The binder covered a patch of an RnfH family protein from Undibacterium where several strands meet their flanking loops. This surface mixed small nonpolar side chains and exposed backbone with lysines, arginines and a glutamate.

Target sequence: MDKQFMQRIKIELCYALPNASPVLIPLLVESGTKPQQVMAYLSAPQLNDVQSLLQNHSVWAVFGKKKNADYCLLEGDRLELCRPLIADPMSARRLRAKREHKSGKM

Starting minibinder, 76 residues: MTIEEFLERFEENGLPYLFVVEISEEEAEEIMEEYGLELDEDYAENEDGWLIRVYEIDGKYYRFLFDADAEDFFNQ

A model of the two together, with the target as the first chain:
Amino acid sequence: MDKQFMQRIKIELCYALPNASPVLIPLLVESGTKPQQVMAYLSAPQLNDVQSLLQNHSVWAVFGKKKNADYCLLEGDRLELCRPLIADPMSARRLRAKREHKSGKM
Amino acid sequence: MTIEEFLERFEENGLPYLFVVEISEEEAEEIMEEYGLELDEDYAENEDGWLIRVYEIDGKYYRFLFDADAEDFFNQ
Repeated sequence: MDKQFMQRIKIELCYALPNASPVLIPLLVESGTKPQQVMAYLSAPQLNDVQSLLQNHSVWAVFGKKKNADYCLLEGDRLELCRPLIADPMSARRLRAKREHKSGKM
Repeated sequence: MTIEEFLERFEENGLPYLFVVEISEEEAEEIMEEYGLELDEDYAENEDGWLIRVYEIDGKYYRFLFDADAEDFFNQ
């Protein structure tokens, strides 16, 4: 089978430090690159930012959909580094149910 | 209102977003169609259990991701 003659793909890396606007970094990476391997293409300040986010358990996503570490990036992907879960889902749903009960039909 | 001022409202209310990204009008329309959303008004849960909303802020479109716990903030 004829392999594509370029081994590089264009992607974007996007992340946000706390309370900051997102940073969007266009990158040209080798085909088959996985999310964490993108770090090899970053400048020192960018690498520090991404390492900090990963130490705080940020999660990889592509176009808002979670991807595991084995995902191979595709041409045009926007790789996003999302913050981890922050609260107990059952507590939020329990509070909502309690509010509805209290306001019940009179 | 700037995007930074908008983000502060979520942080101050103890509801930090998981992620935010500026998107094109075309991507905003695609997301809203996929999930049956209207701009600035509603949210949907994606297959990962994250809540998705699209906002227009200062003439630009943003896609937000939230933890499922944000549902109570959106519903009062």

Every structure and binding outcome described here was computed, and none was measured.

In the starting model, the binder's first strand lay against the target, with L18 making a backbone hydrogen bond to target R83. Binder W50 rested on target V59, A61, G64 and K66. Salt bridges joined binder E11, E27, E34 and R63 to target R83, R78, K65 and E80, respectively. Each new design was made from, and compared with, the best design so far.

The model suggested that L15I/D72N made little difference to recognition of the target. Binder position 15, in a loop, and position 72, in the third helix, had no lasting contact before or after. Binder Y17 gained a hydrogen bond to target R83, but the starting design was retained.

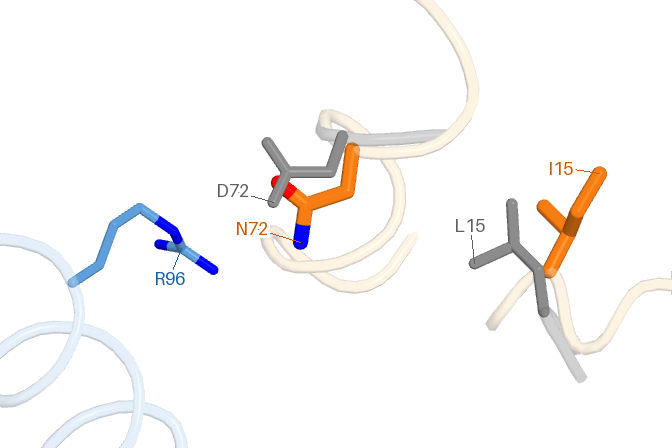
L15I/D72N and target R96, with the old binder laid onto the new pose, old side chains in gray, new ones in orange and the target residue in blue. These views use one predicted model apiece and draw its polar contacts as dashes; only those that persist from model to model count as bonds in the text.

For F19V/D72N, the predicted verdict was highly favorable. In the binder's first strand, F19 had touched target C14, Y15, E80, L81 and C82, whereas valine met only C82. Position 72 stayed out of contact. The binder shifted, losing its Y17 hydrogen bond and E34 salt bridge but bringing its I3 against target S21 and its E4 against target A20 and S21. The bulky ring may have held the first helix off this loop, although this comparison did not separate the two changes. Both were carried forward.

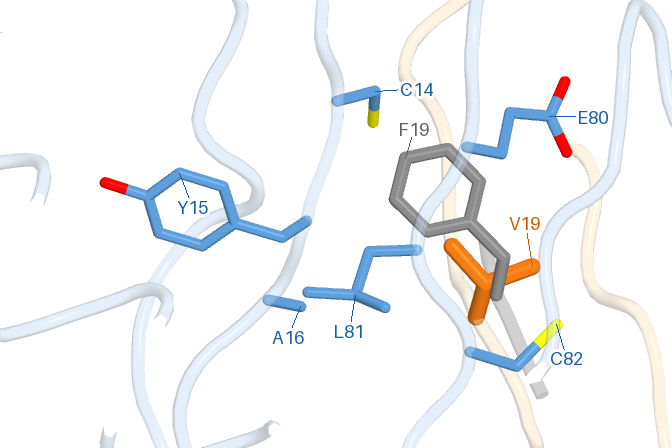
F19V among target C14, Y15, A16, E80, L81 and C82.

W50F/R63K greatly weakened predicted binding and was set aside. In the binder's third strand, W50 had spanned target V59, A61 and K66, but the smaller phenylalanine reached only K66. In the fourth strand, lysine kept the arginine's salt bridge to target E80 and remained near the like charge of target R78. Reduced nonpolar coverage and altered geometry of the ion pair were both possible causes.

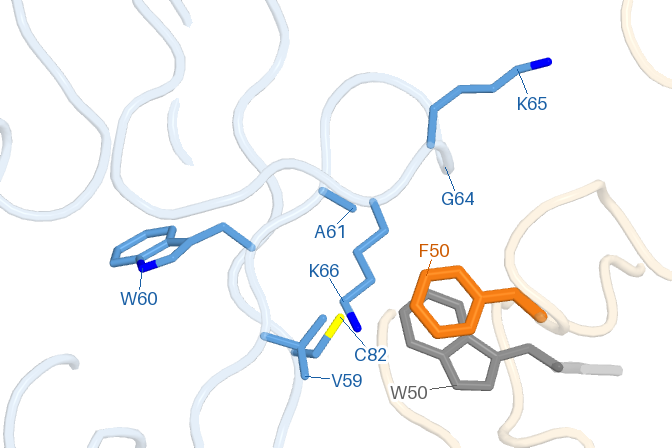
W50F with target residues including V59, A61 and K66.

Once E11R/E71I was introduced, the modelled interaction weakened sharply. Binder E11, in the first helix, had paired with target R83, and its positively charged replacement lay against target N19 instead. The pose moved, separating binder I3 from target S21 and binder E4 from target A20. Position 71, in the third helix, never settled on the target. Charge reversal was a plausible cost, but it was not tested alone.

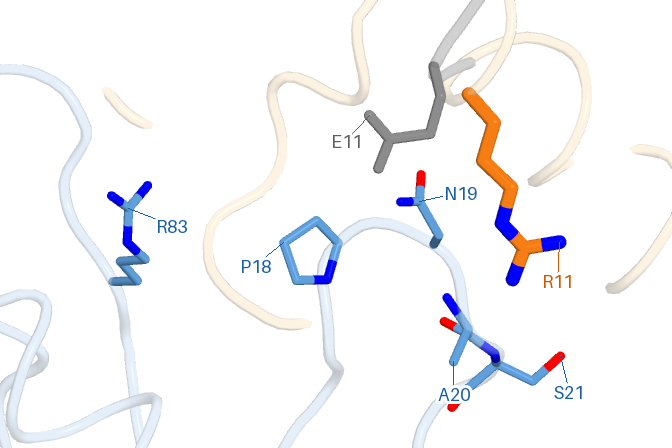
E11R with target P18, N19, A20, S21 and R83.

With E4K/E34Y applied, binding was expected to persist much as before. In the first helix, E4 had touched target A20 and hydrogen-bonded to target S21, while lysine leaned on target N19. In the second helix, E34 had only grazed target K65, and tyrosine found no regular partner. Neither glutamate appeared essential, and neither change was kept.

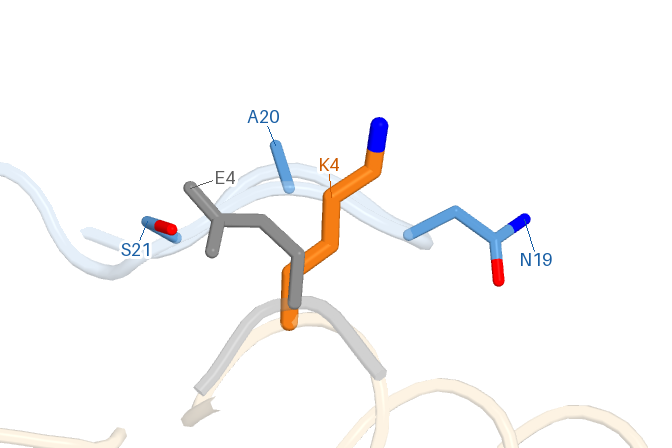
E4K beside target N19, A20 and S21.

The model suggested that R63N/E71D severely hindered recognition. The binder could no longer be placed reliably, so no new contacts could be read. Asparagine is short and neutral, and presumably could not replace the bridge from binder R63 to target E80. Position 71 had been out of contact, though a contribution from its change could not be excluded.

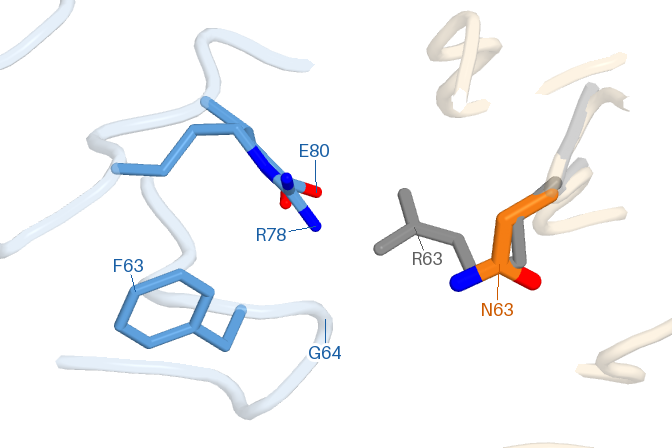
R63N laid onto the earlier design's pose, with target F63, G64, R78 and E80.

For L15I alone, the computed verdict was favorable, and this became the best design so far. The loop residue still had no stable contact, but binder Y17 regained its backbone hydrogen bond to target R83, and binder W50 reached target C82. Isoleucine branches close to the backbone and may have adjusted the loop leading into the first strand. This design differed from the neutral L15I/D72N design only by F19V, which pointed to the valine as a source of the earlier gain.

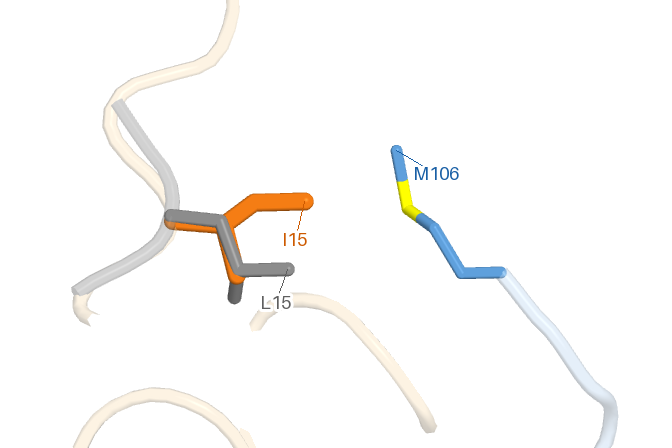
L15I and target M106, with the old binder laid onto the new pose.

P16V/D48W made predicted binding much weaker. Binder D48, in a loop, had hydrogen-bonded to the backbone of target K66. Tryptophan lay against target K65 and K66 without that bond, and the pose shifted. Binder position 16 had no persistent contact in either design, but removing a proline can loosen a loop, so either change could have been responsible.

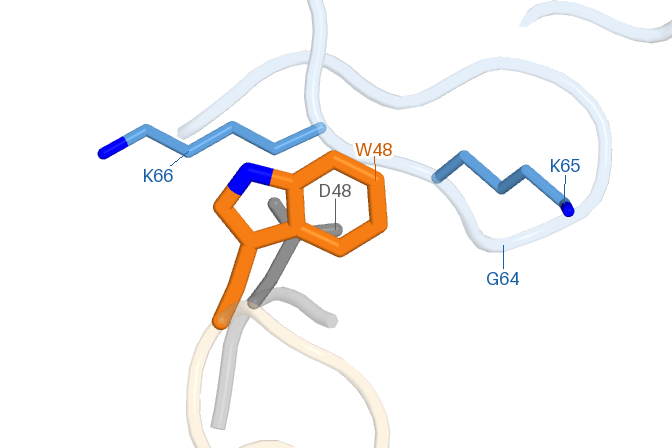
D48W and target G64, K65 and K66, with the old binder laid onto the new pose.

Once E8I was introduced, the modelled interaction remained about as strong. This first-helix position went from brushing target N19 to resting against it. As the binder moved, its E47 formed a salt bridge with target K65 and its D67 met target L85. The added contacts brought no clear advantage, and the change was dropped.

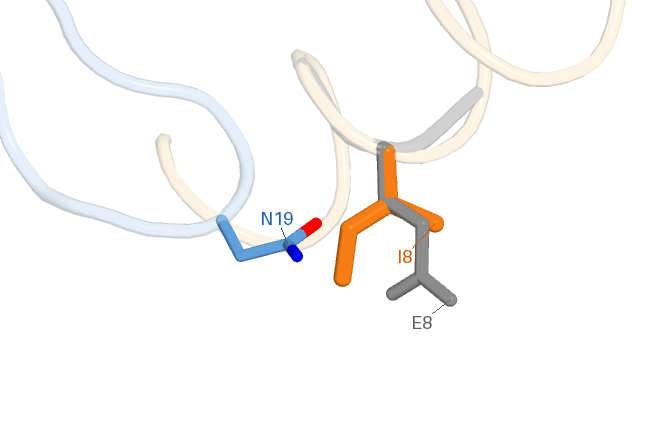
E8I and target N19, with the old binder laid onto the new pose.

When V20Y was applied, the hold on the target was expected to weaken greatly. Both side chains touched target P22 from the first strand, but with tyrosine the binder moved. Its I3 left target S21 and P22, and its E4 left target A20, although its D67 gained target L85. The larger ring probably wedged the first helix away from the target loop.

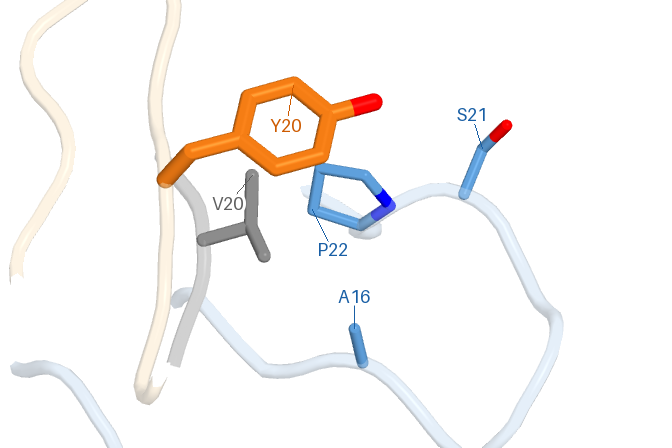
V20Y with target A16, S21 and P22.

The model suggested that L7W/L65N strongly hindered recognition. In the first helix, L7 had only skimmed target N19 and A20, whereas tryptophan covered N19 through P22. In the fourth strand, asparagine replaced leucine's packing against target G64 with a hydrogen bond to its backbone. The pose shifted, costing binder I3 its contact with target P22 and binder Y17 its backbone bond to target R83. Crowding by the ring, or the cost of stripping water from the amide, may have outweighed the new contacts.

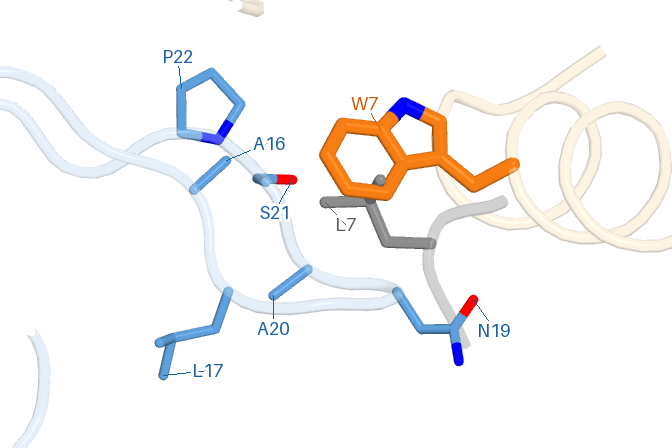
L7W with target residues including N19, A20, S21 and P22.

For E8L/E41T, the predicted verdict was favorable, and both changes were carried forward. Leucine at binder position 8 touched target N19 as lightly as glutamate had. Binder E41, in a loop, had brushed target S103, G104 and K105, and threonine made no regular contact. Binder V21 gained packing against target E80, but the contacts did not clearly explain the improvement or show which change produced it.

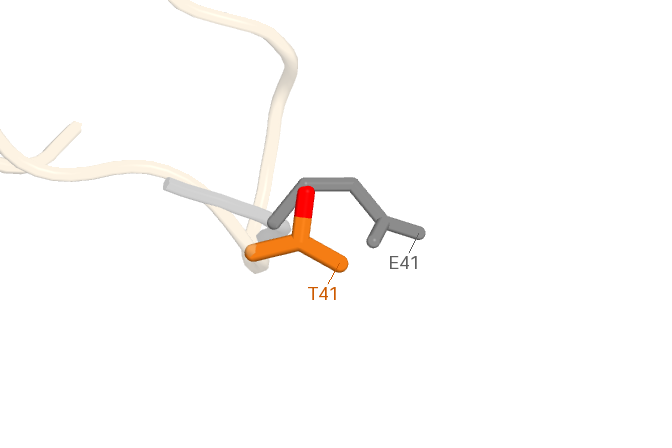
E41T, with the old binder laid onto the new pose and no target residue near enough to draw.

L8G/E11D had little effect on predicted binding and was not kept. Position 8 remained at the fringe of target N19, while aspartate at binder position 11 preserved both the packing against target P18 and the salt bridge to target R83. A shorter acid could apparently serve there.

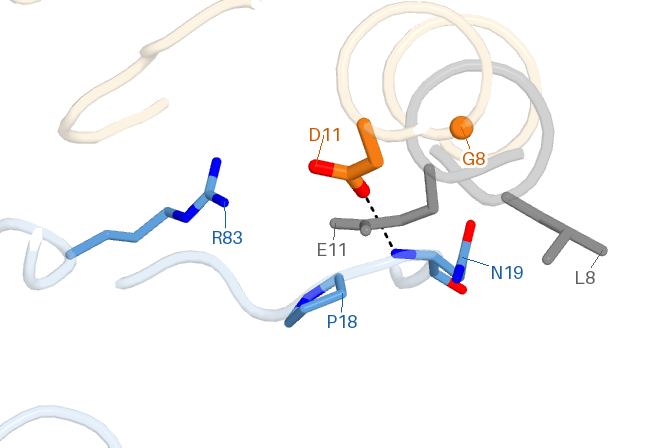
L8G/E11D with target P18, N19 and R83.

Once R63G was introduced, the modelled interaction weakened drastically, leaving no trustworthy placement of the binder. Glycine removed the side chain that had paired with target E80, and may also have made the fourth strand less stable. With no accompanying change, the loss could be assigned to position 63.

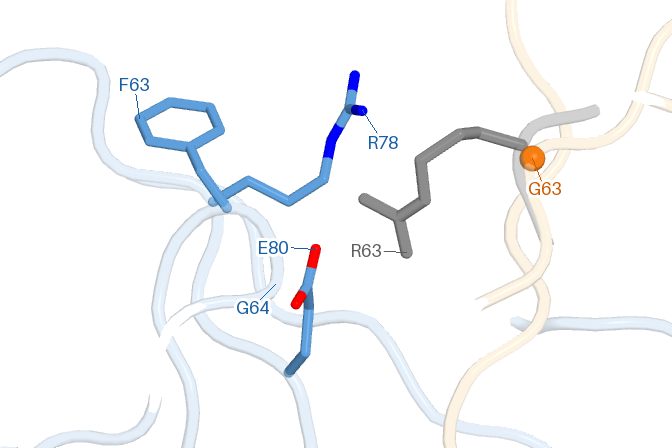
R63G with target F63, G64, R78 and E80.

With R63W applied, binding was expected to be far weaker. Tryptophan lay against target F63, G64 and E80 but could not form the salt bridge. Binder I3, E4 and V20 also lost contact with target S21, N19 and A16, respectively, although binder L7 and W50 gained some packing. Covering the target's carboxylate seemed a poor substitute for balancing its charge.

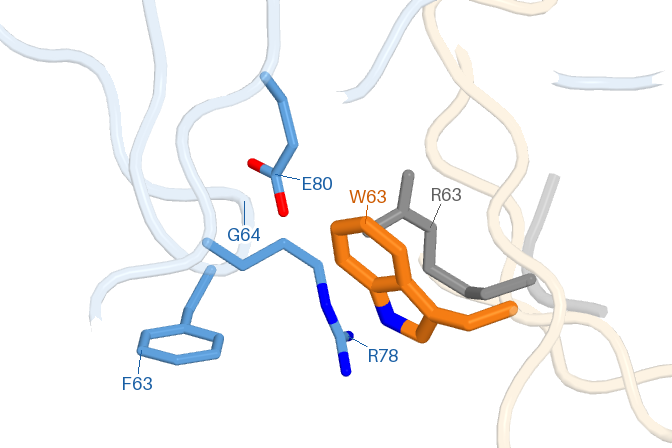
R63W with target F63, G64, R78 and E80.

The model suggested that R63L greatly hindered recognition, and it gave no dependable pose. Leucine generally suits a strand better than glycine does, so the missing charge partner for target E80 was the likelier shared explanation. Any relief of repulsion from target R78 evidently did not compensate.

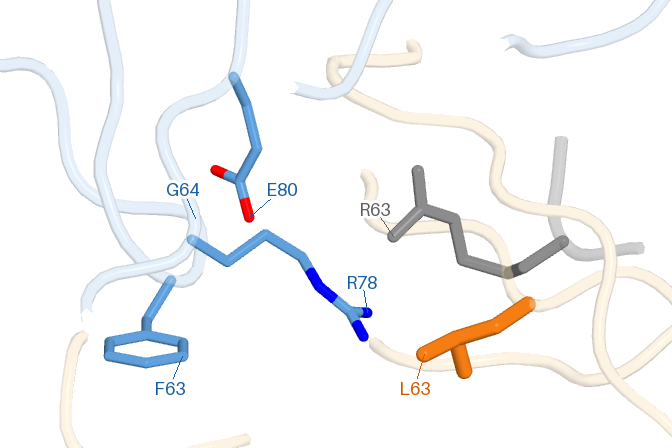
R63L with target F63, G64, R78 and E80.

For V20W, the computed verdict was strongly unfavorable. Valine had fitted against target A16 and P22, while tryptophan met S21 and P22 in a shifted pose. Binder I3 lost those same two partners, and binder E4 lost target N19. As with tyrosine, a large ring here appeared to displace the first helix.

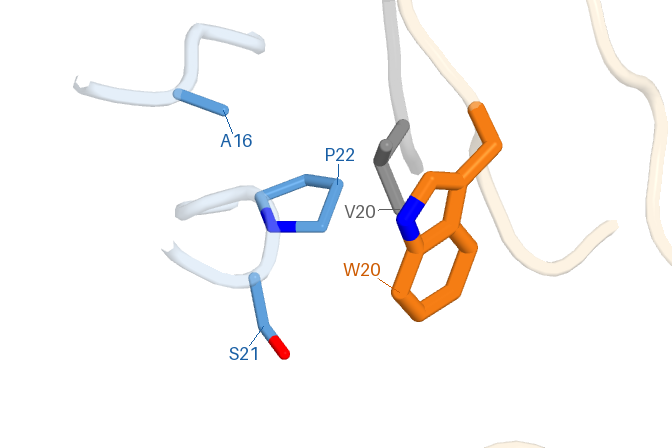
V20W with target A16, S21 and P22.

E4F left predicted binding about the same and was not adopted. Phenylalanine kept contact with target N19 and A20 but gave up the hydrogen bond to target S21. Binder I3, P16 and V20 lost packing against target S21, L85 and A16, respectively. Why these losses were tolerated was not evident from the contacts.

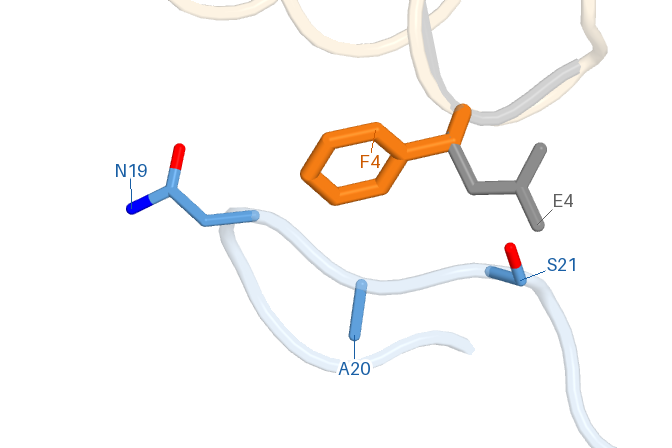
E4F and target N19, A20 and S21, with the old binder laid onto the new pose.

The best design overall carried E8L/L15I/F19V/E41T/D72N. Its interface was modelled with confidence, and it was predicted to bind far better than the starting design.

Final sequence: MTIEEFLLRFEENGIPYLVVVEISEEEAEEIMEEYGLELDTDYAENEDGWLIRVYEIDGKYYRFLFDADAENFFNQ

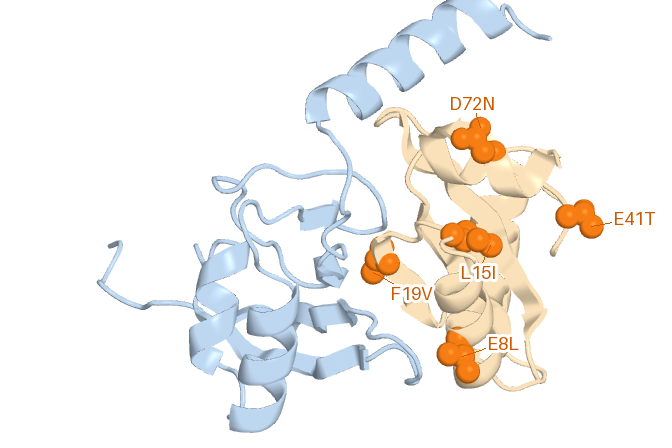
The final complex, with the target in pale blue, the binder in pale orange and the side chains that differ from the start as orange spheres.

Against this target, the predictions favored a first strand that lay close to the surface, with binder L18 bonded to the backbone of target R83 and compact nonpolar side chains following it. Valines at binder positions 19 to 21 covered target C14, A16, P22, R78, E80 and C82, and seemed to leave room for the first helix to reach the target loop from N19 to P22. Aromatic rings at 19 or 20 were disfavored, whereas positions 4 and 8 accepted varied side chains. Isoleucine was preferred to leucine at 15 once V19 was present.

The clearest predicted requirement was arginine at binder position 63, facing target E80, where every uncharged replacement fared far worse. The favored designs also kept an acid at 11 for target R83, tryptophan at 50 over target V59 and A61, aspartate at 48 for the backbone of target K66, and leucine at 65 against target G64, although these preferences rested on paired changes. Above all, the predictions argued against giving up the charge pair with target E80, or adding bulk that pushed the first helix off the target loop.